# An antibody Fv against an OmpA-like domain, mutation by mutation

The most distinctive residue of this site was a phenylalanine at the end of a helix, just before a glycine-containing loop. It belonged to the target, a bacterial OmpA-like domain-containing protein, and the binder was an antibody Fv.

Target sequence: MKSVYEFARFLTNDLKEVAETLKAIPELRLRIVGHTDSTGTEEYNEKLSLERAEAVRNYLISEFGIAGTMLETEGKGEAEPMSDNSTPEGRAANRRVEFIKI

Starting design: VH: QVQLVQSGAEVKKPGASVKVSCKASGYTFISHSISWVRQAPGQGIEWMGWINPRTDFTNYAQKVQGRVTMTTDRSTSTAYMDLRSLRSDDTAVYYCARDDFEYSGKEGFLIPGAVWGQGTTVTVSS VL: DVVMTQSPLSLPVTLGQPASISCRSSQSLQYRDGYIYLNWFQQRPGQSPRRLIYKGSVRASGVPDRFSGSGSGTDFTLKISRVEAEDVGFYYCMQNLQYPLTFGGGTKVEIK

Backbone model:
Amino acid sequence: MKSVYEFARFLTNDLKEVAETLKAIPELRLRIVGHTDSTGTEEYNEKLSLERAEAVRNYLISEFGIAGTMLETEGKGEAEPMSDNSTPEGRAANRRVEFIKI
Amino acid sequence: QVQLVQSGAEVKKPGASVKVSCKASGYTFISHSISWVRQAPGQGIEWMGWINPRTDFTNYAQKVQGRVTMTTDRSTSTAYMDLRSLRSDDTAVYYCARDDFEYSGKEGFLIPGAVWGQGTTVTVSS
Amino acid sequence: DVVMTQSPLSLPVTLGQPASISCRSSQSLQYRDGYIYLNWFQQRPGQSPRRLIYKGSVRASGVPDRFSGSGSGTDFTLKISRVEAEDVGFYYCMQNLQYPLTFGGGTKVEIK
């Protein structure tokens, strides 16, 4: 819980921009999709990715006053890497959330 | 004891501005958001907007958008609501209220109106 | 905006008797997260509002158990099981499903 909160806090500037967009377009709905690198088991990473997405949703609600009903969450674990898991830089890039319009 | 103490009553003419203060005590000021509402004489309650003292992020009701500015001073644990271009229909009691954030499982919820200020009467007349 | 409609507007009651206040919303306040985005506030004469109920049915700290909230979807009820003299005042429902937050028009409870 604490580490996933810090994950969301690290993204504060990006999340502020997301919050401004949601404020400007009240009918907009977003899915927050969490991802991990390939370290650990698939089961562990599915859970962690969902927890990250949930932490981001909670942060948007608590810090930026976004209605939680505008936000859905999903965890993809390690299944959809965007970068090379064999390097530290690639693993860091894979530890992310994405916002998808729904 | 958690307390919100508001500034005193104001009498204003149309076209003027008013700035209402809301001093918080008894809790960590930056840990809770503040809503502002107003209640015209004999009328219901109207939400005006919201501010988070930690981020200074605001959300204003469309009806007052462009005329209202909400701010905080963390050093004095005080929230402010500045309403400009006053009209007679801005006559109301203005309240600040503290929100709480709670978890149900892993989902967080913003729970409005946990603690209320005593109210500030603003009268706008010629 | 979500429109909140309360009834009755005025509710004269006899001390010791039950009272019931209705609140209806223009859209469902029950979302698939299981949360009910409906709150109740009390405003005694000359005082600021006080939170009574949140999440549709959860009593706020310090609120007597004679107050209860129920309902789902678009229909909600605040009940006072036995009205006391101190219960005189206005009662407001409020939705926090979406911004702007909107209140019902209020119900005046008074002793007849």

All structures and binding effects described here were computed, not measured. Numbering runs sequentially along each chain rather than following an antibody scheme.

That phenylalanine, target F64, lay against heavy W50 and heavy F57 of CDR-H2. CDR-H3 followed the target helix from E51 to S62, while the light chain covered target G65, T69 and E72. Each step was compared with the parent, the best design up to that point.

## Step 1: heavy S104V

Heavy S104V left predicted binding essentially unchanged. Neither serine nor valine at this CDR-H3 position touched the target consistently, so the added hydrophobic bulk had no evident partner. The salt bridge from light R32 to target E72 disappeared without apparent cost. The parent was kept.

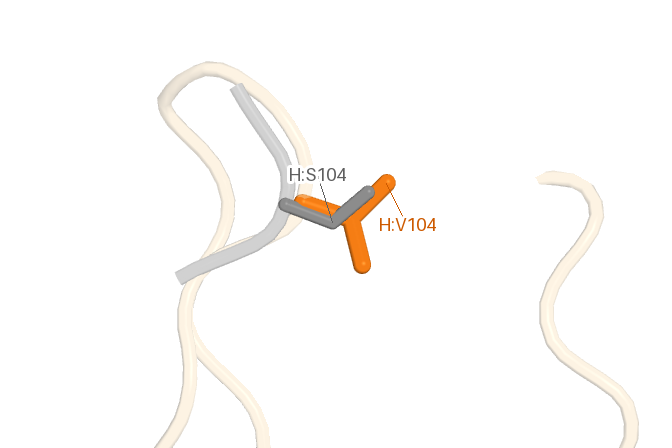
Heavy S104V, with the old side chain in gray and the new one in orange; target residues, blue in these close-ups, are too distant to appear here. The close-ups each come from a single predicted structure, whose polar contacts are dashed; the discussion ignores those that don't recur across predictions.

## Step 2: heavy F101D

Heavy F101D was predicted to impair binding severely. The CDR-H3 phenylalanine had rested across target N58, I61 and S62, and with aspartate the complex could not be modelled reliably. A short, charged group was probably a poor cover for a patch that included an isoleucine. The mutation was dropped.

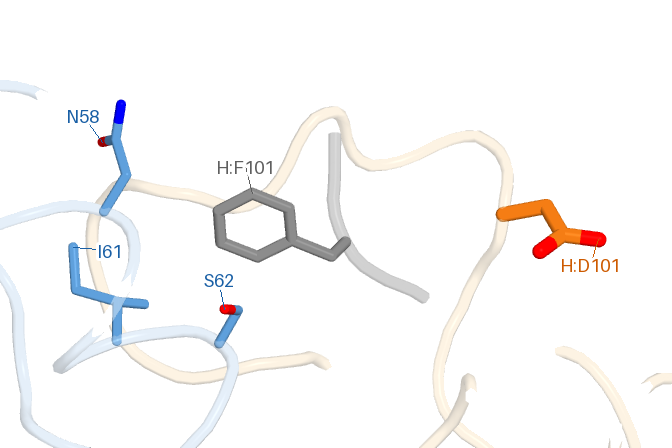
Heavy F101D laid onto the parent's pose, with target N58, I61 and S62.

## Step 3: heavy N59D and heavy G108N

Heavy N59D with heavy G108N came out far behind in the prediction and was discarded. In the parent, heavy N59 leaned on target K23, and the backbone of heavy G108 hydrogen-bonded to target N58. The variant had no dependable placement. Aspartate near lysine looked reasonable, while a side chain in place of glycine might have crowded the helix, but the effects could not be separated.

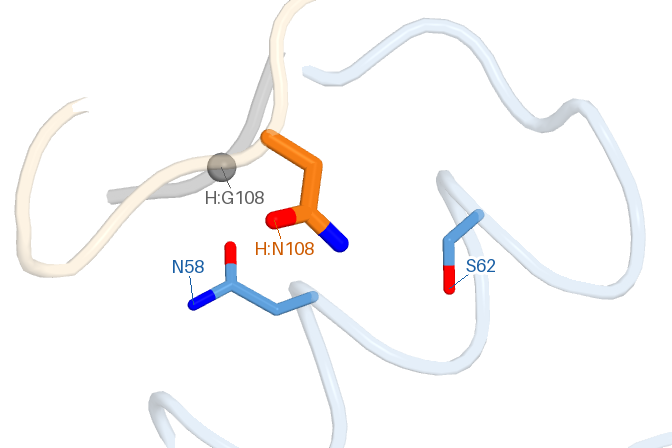
Heavy G108N with target N58 and S62.

## Step 4: heavy F57Y and light Y31R

Predicted binding was reduced by heavy F57Y plus light Y31R, so the parent stood. Heavy F57 had lain against target K16, A19, E20, K23 and F64. Tyrosine gained hydrogen bonds to target E20 and K23 but gave up packing against A19 and K23. In CDR-L1, the arginine still touched target T69 but lost the old tyrosine's hydrogen bond to its backbone. Either exchange could have been responsible.

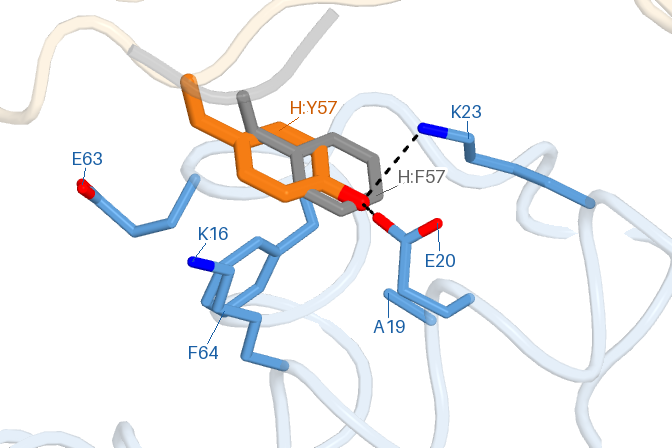
Heavy F57Y among target K16, A19, E20, K23, E63 and F64.

## Step 5: heavy T55N

Heavy T55N was predicted to improve binding, and this variant became the parent. Both threonine and asparagine hydrogen-bonded from CDR-H2 to the backbone of target E63, so the contacts did not explain the gain. The longer amide may have reached that helix end with better geometry.

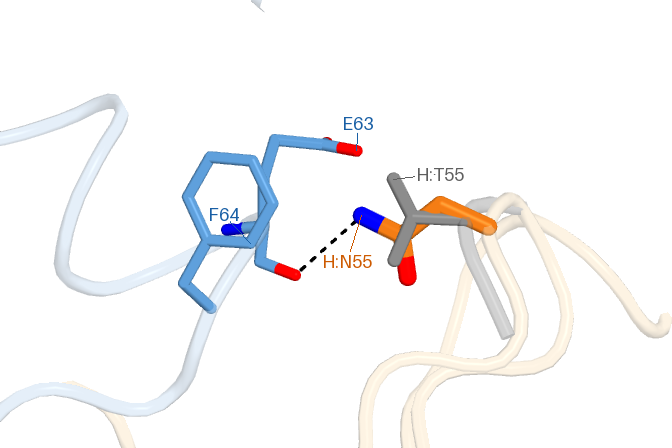
Heavy T55N beside target E63 and F64.

## Step 6: heavy F101P

Heavy F101P was expected to hurt binding badly and was not retained. Proline kept no steady contact where the ring had covered target N58, I61 and S62, and the Fv shifted. Heavy K106 lost its bonds to target E51 and N58, and heavy N52 lost one to target E63. New contacts, including a salt bridge from heavy E107 to target R57, apparently did not compensate.

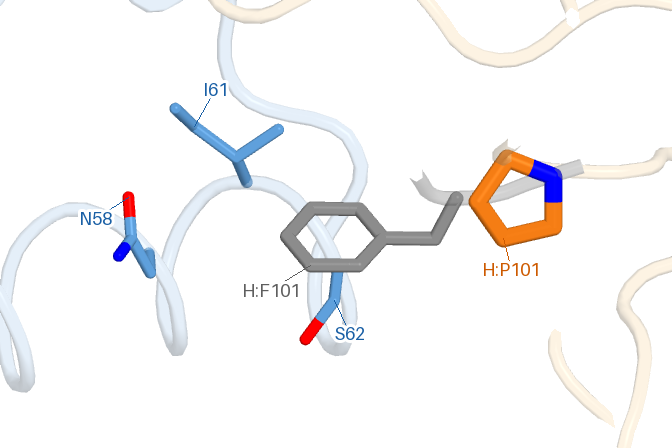
Heavy F101P with target N58, I61 and S62.

## Step 7: heavy F101I and light Y99F

The pairing of heavy F101I and light Y99F was predicted to be highly damaging and went no further. No trustworthy arrangement of the complex emerged. Isoleucine removed the ring from the helix patch, while phenylalanine in CDR-L3 lacked the hydroxyl that had presumably bonded to the backbone of target G65. Both losses may have mattered.

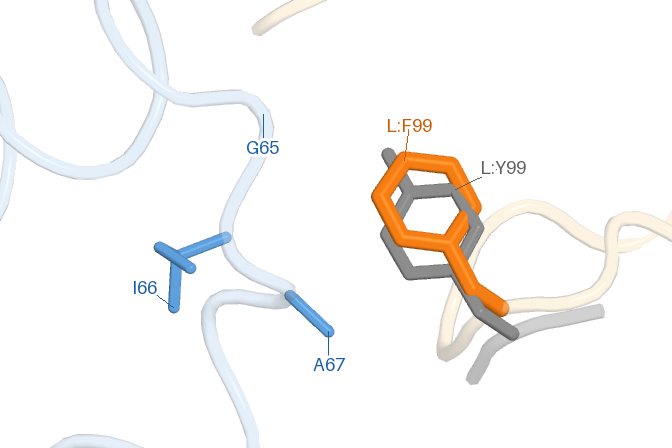
Light Y99F beside target G65, I66 and A67.

## Step 8: heavy F101L and light Y37I

With heavy F101L and light Y37I, predicted binding was sharply reduced, and the parent remained. Leucine reached only target S62, and isoleucine lost the tyrosine's contact with target T69. The rest of CDR-L1 changed partners too: light Y31 traded its bond to the target T69 backbone for one to R57, and light R32 left target E72 for the like-charged R57. Aliphatic side chains seemed unable to replace this pair of rings.

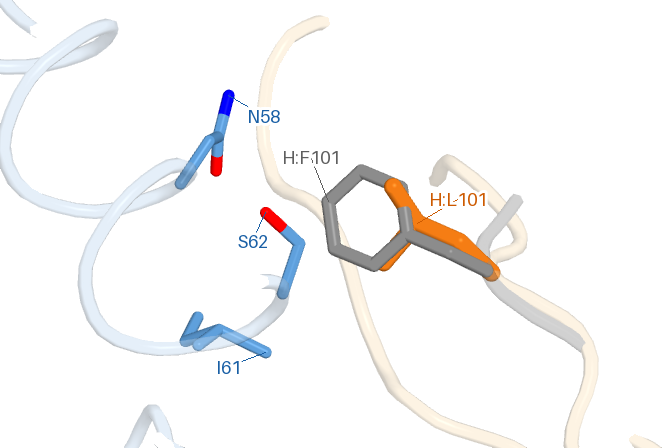
Heavy F101L with target N58, I61 and S62.

## Step 9: light Y31R and light R32K

Light Y31R together with light R32K fell far behind the parent in the prediction and was set aside. Light R31 still touched target T69, but without the backbone hydrogen bond, and it brought positive charge close to target R57. Light K32 failed to keep the arginine's salt bridge to target E72. Since that bridge had vanished harmlessly in step 1, its loss alone seemed an unlikely explanation.

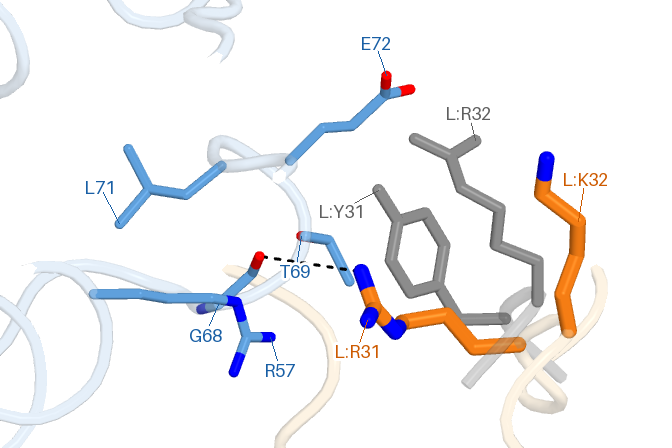
Light Y31R and light R32K with target R57, G68, T69, L71 and E72.

## Step 10: heavy R54D and heavy F57N

Combining heavy R54D with heavy F57N was predicted to impair binding greatly, and neither was carried forward. The salt bridge from heavy R54 to target E63 became a close approach of like charges. Heavy N57 kept touching target F64 and bonded to the E63 backbone, but abandoned the helix bearing K16, A19, E20 and K23. New hydrogen bonds elsewhere in CDR-H2 apparently could not offset the repulsion and lost packing.

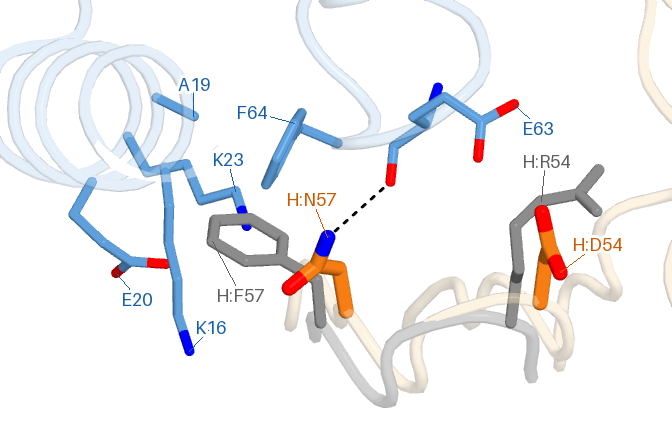
Heavy F57N and heavy R54D with target K16, A19, E20, K23, E63 and F64.

## Step 11: heavy G108D and light R32H

Heavy G108D and light R32H together were expected to hurt binding severely and were discarded. The parent's contacts here, heavy G108 to target N58 and light R32 to target E72, gave way to a complex too uncertain to interpret. As in step 3, the glycine may have left little room for a side chain, although it was again not changed alone.

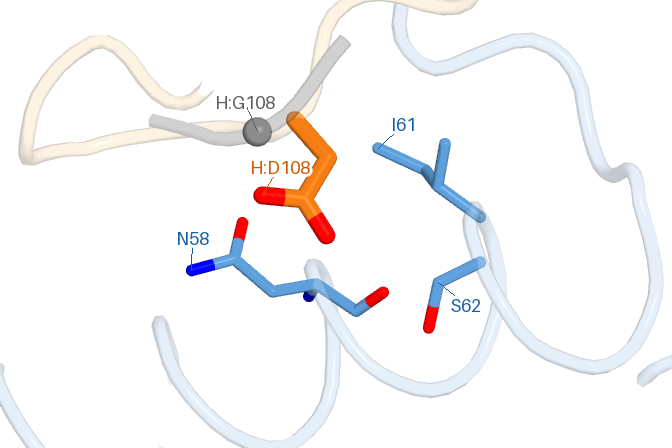
Heavy G108D with target N58, I61 and S62.

## Step 12: heavy F101Y and light Y37E

Heavy F101Y with light Y37E came out far behind in the prediction, leaving the parent in place. Heavy Y101 still covered target I61 and S62 and now hydrogen-bonded to the N58 backbone. Light E37, however, only grazed target T69, and neighbouring light-chain contacts with target A67, T69 and E72 were lost. The cost may have arisen on the light side, so tyrosine at heavy 101 remained an open question.

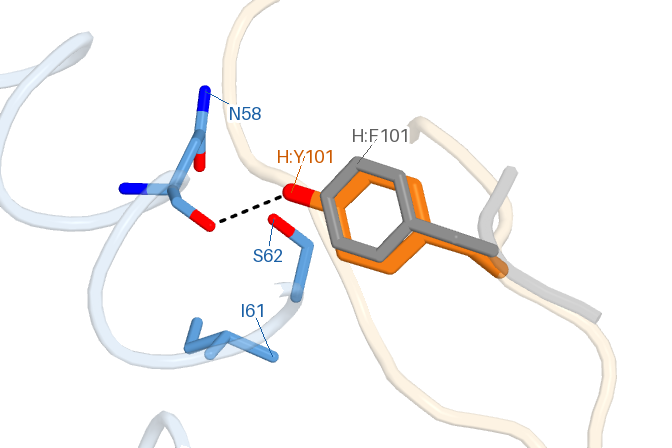
Heavy F101Y with target N58, I61 and S62.

## Step 13: heavy F101V

On its own, heavy F101V was predicted to be very damaging, and it was dropped. Valine touched target S62 but reached neither N58 nor I61, and no other contact was lost. This was the cleanest sign that hydrophobicity was insufficient here and that the ring's breadth probably mattered.

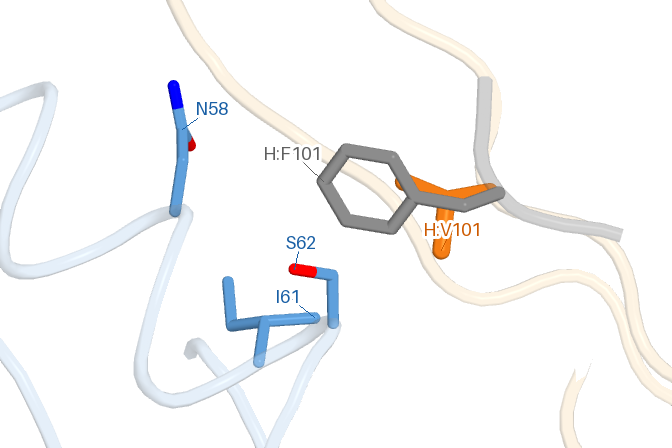
Heavy F101V with target N58, I61 and S62.

## Step 14: heavy E107R and heavy F109Y

Predicted binding was improved by heavy E107R with heavy F109Y, and both passed into the new parent. Heavy E107 had only brushed target R57 and N58. Arginine lay along target E54 and R57, forming a salt bridge with E54 and a hydrogen bond to T73, despite the like charge of R57. Heavy 109 had no steady target contact before or after. The contacts pointed toward the arginine, though neither mutation was tested alone.

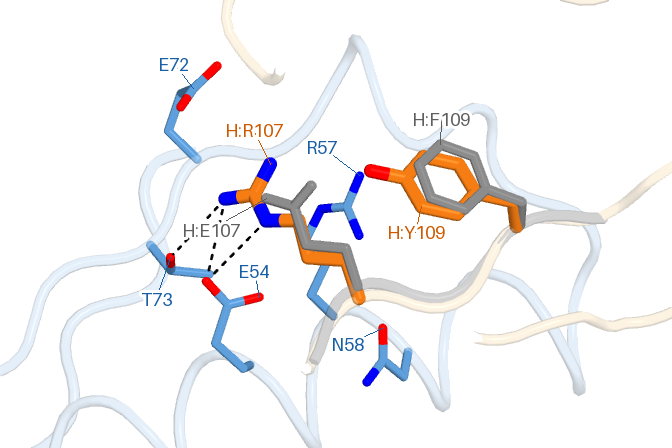
Heavy E107R and heavy F109Y with target E54, R57, N58, E72 and T73.

## Step 15: heavy K106S

Heavy K106S was predicted to be tolerated, with no clear gain, so lysine stayed. Serine lost the salt bridge to target E51 but preserved the backbone hydrogen bond to target N58, and the heavy G108 backbone gained one to target R57. The lysine's charge therefore seemed dispensable.

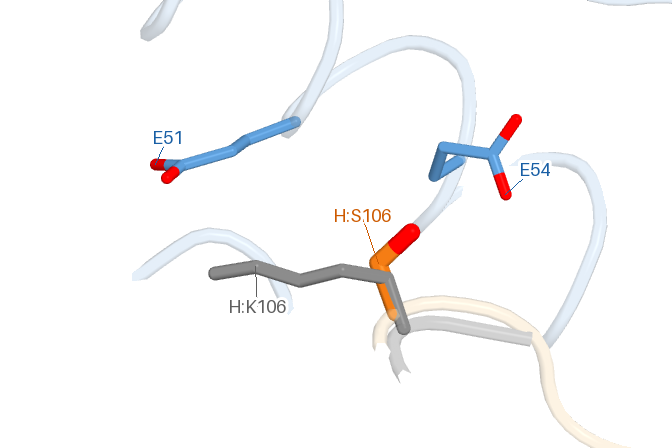
Heavy K106S with target E51 and E54.

## The resulting design

The best design was that of step 14, carrying heavy T55N, E107R and F109Y. It came out far ahead of the start in the prediction, with a confidently modelled interface.

Final design: VH: QVQLVQSGAEVKKPGASVKVSCKASGYTFISHSISWVRQAPGQGIEWMGWINPRNDFTNYAQKVQGRVTMTTDRSTSTAYMDLRSLRSDDTAVYYCARDDFEYSGKRGYLIPGAVWGQGTTVTVSS VL: DVVMTQSPLSLPVTLGQPASISCRSSQSLQYRDGYIYLNWFQQRPGQSPRRLIYKGSVRASGVPDRFSGSGSGTDFTLKISRVEAEDVGFYYCMQNLQYPLTFGGGTKVEIK

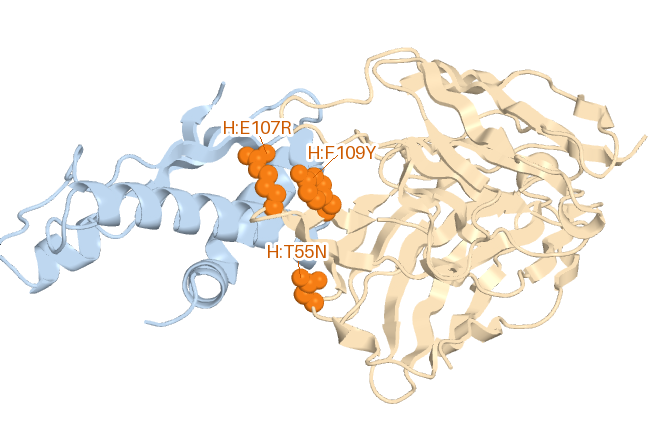
The final complex, with the target in pale blue, the binder in pale orange and side chains that differ from the start as orange spheres.

## What this target wanted

Most clearly, the predictions favored phenylalanine at heavy 101, spanning target N58, I61 and S62; aspartate, proline and valine were each heavily penalized. Around target E63 and F64 they favored asparagine at heavy 55, beside the untested heavy W50. Arginine at heavy 107, alongside tyrosine at heavy 109, suited target E54 and T73.

Paired mutations gave less certain support for keeping heavy R54, F57 and G108, and the tyrosines at light 31, 37 and 99 along the target G65–T69 stretch. The salt bridges to target E51 and E72 appeared expendable. Overall, the predictions argued against shrinking interface aromatics, adding a side chain at heavy 108, or placing an acid opposite target E63.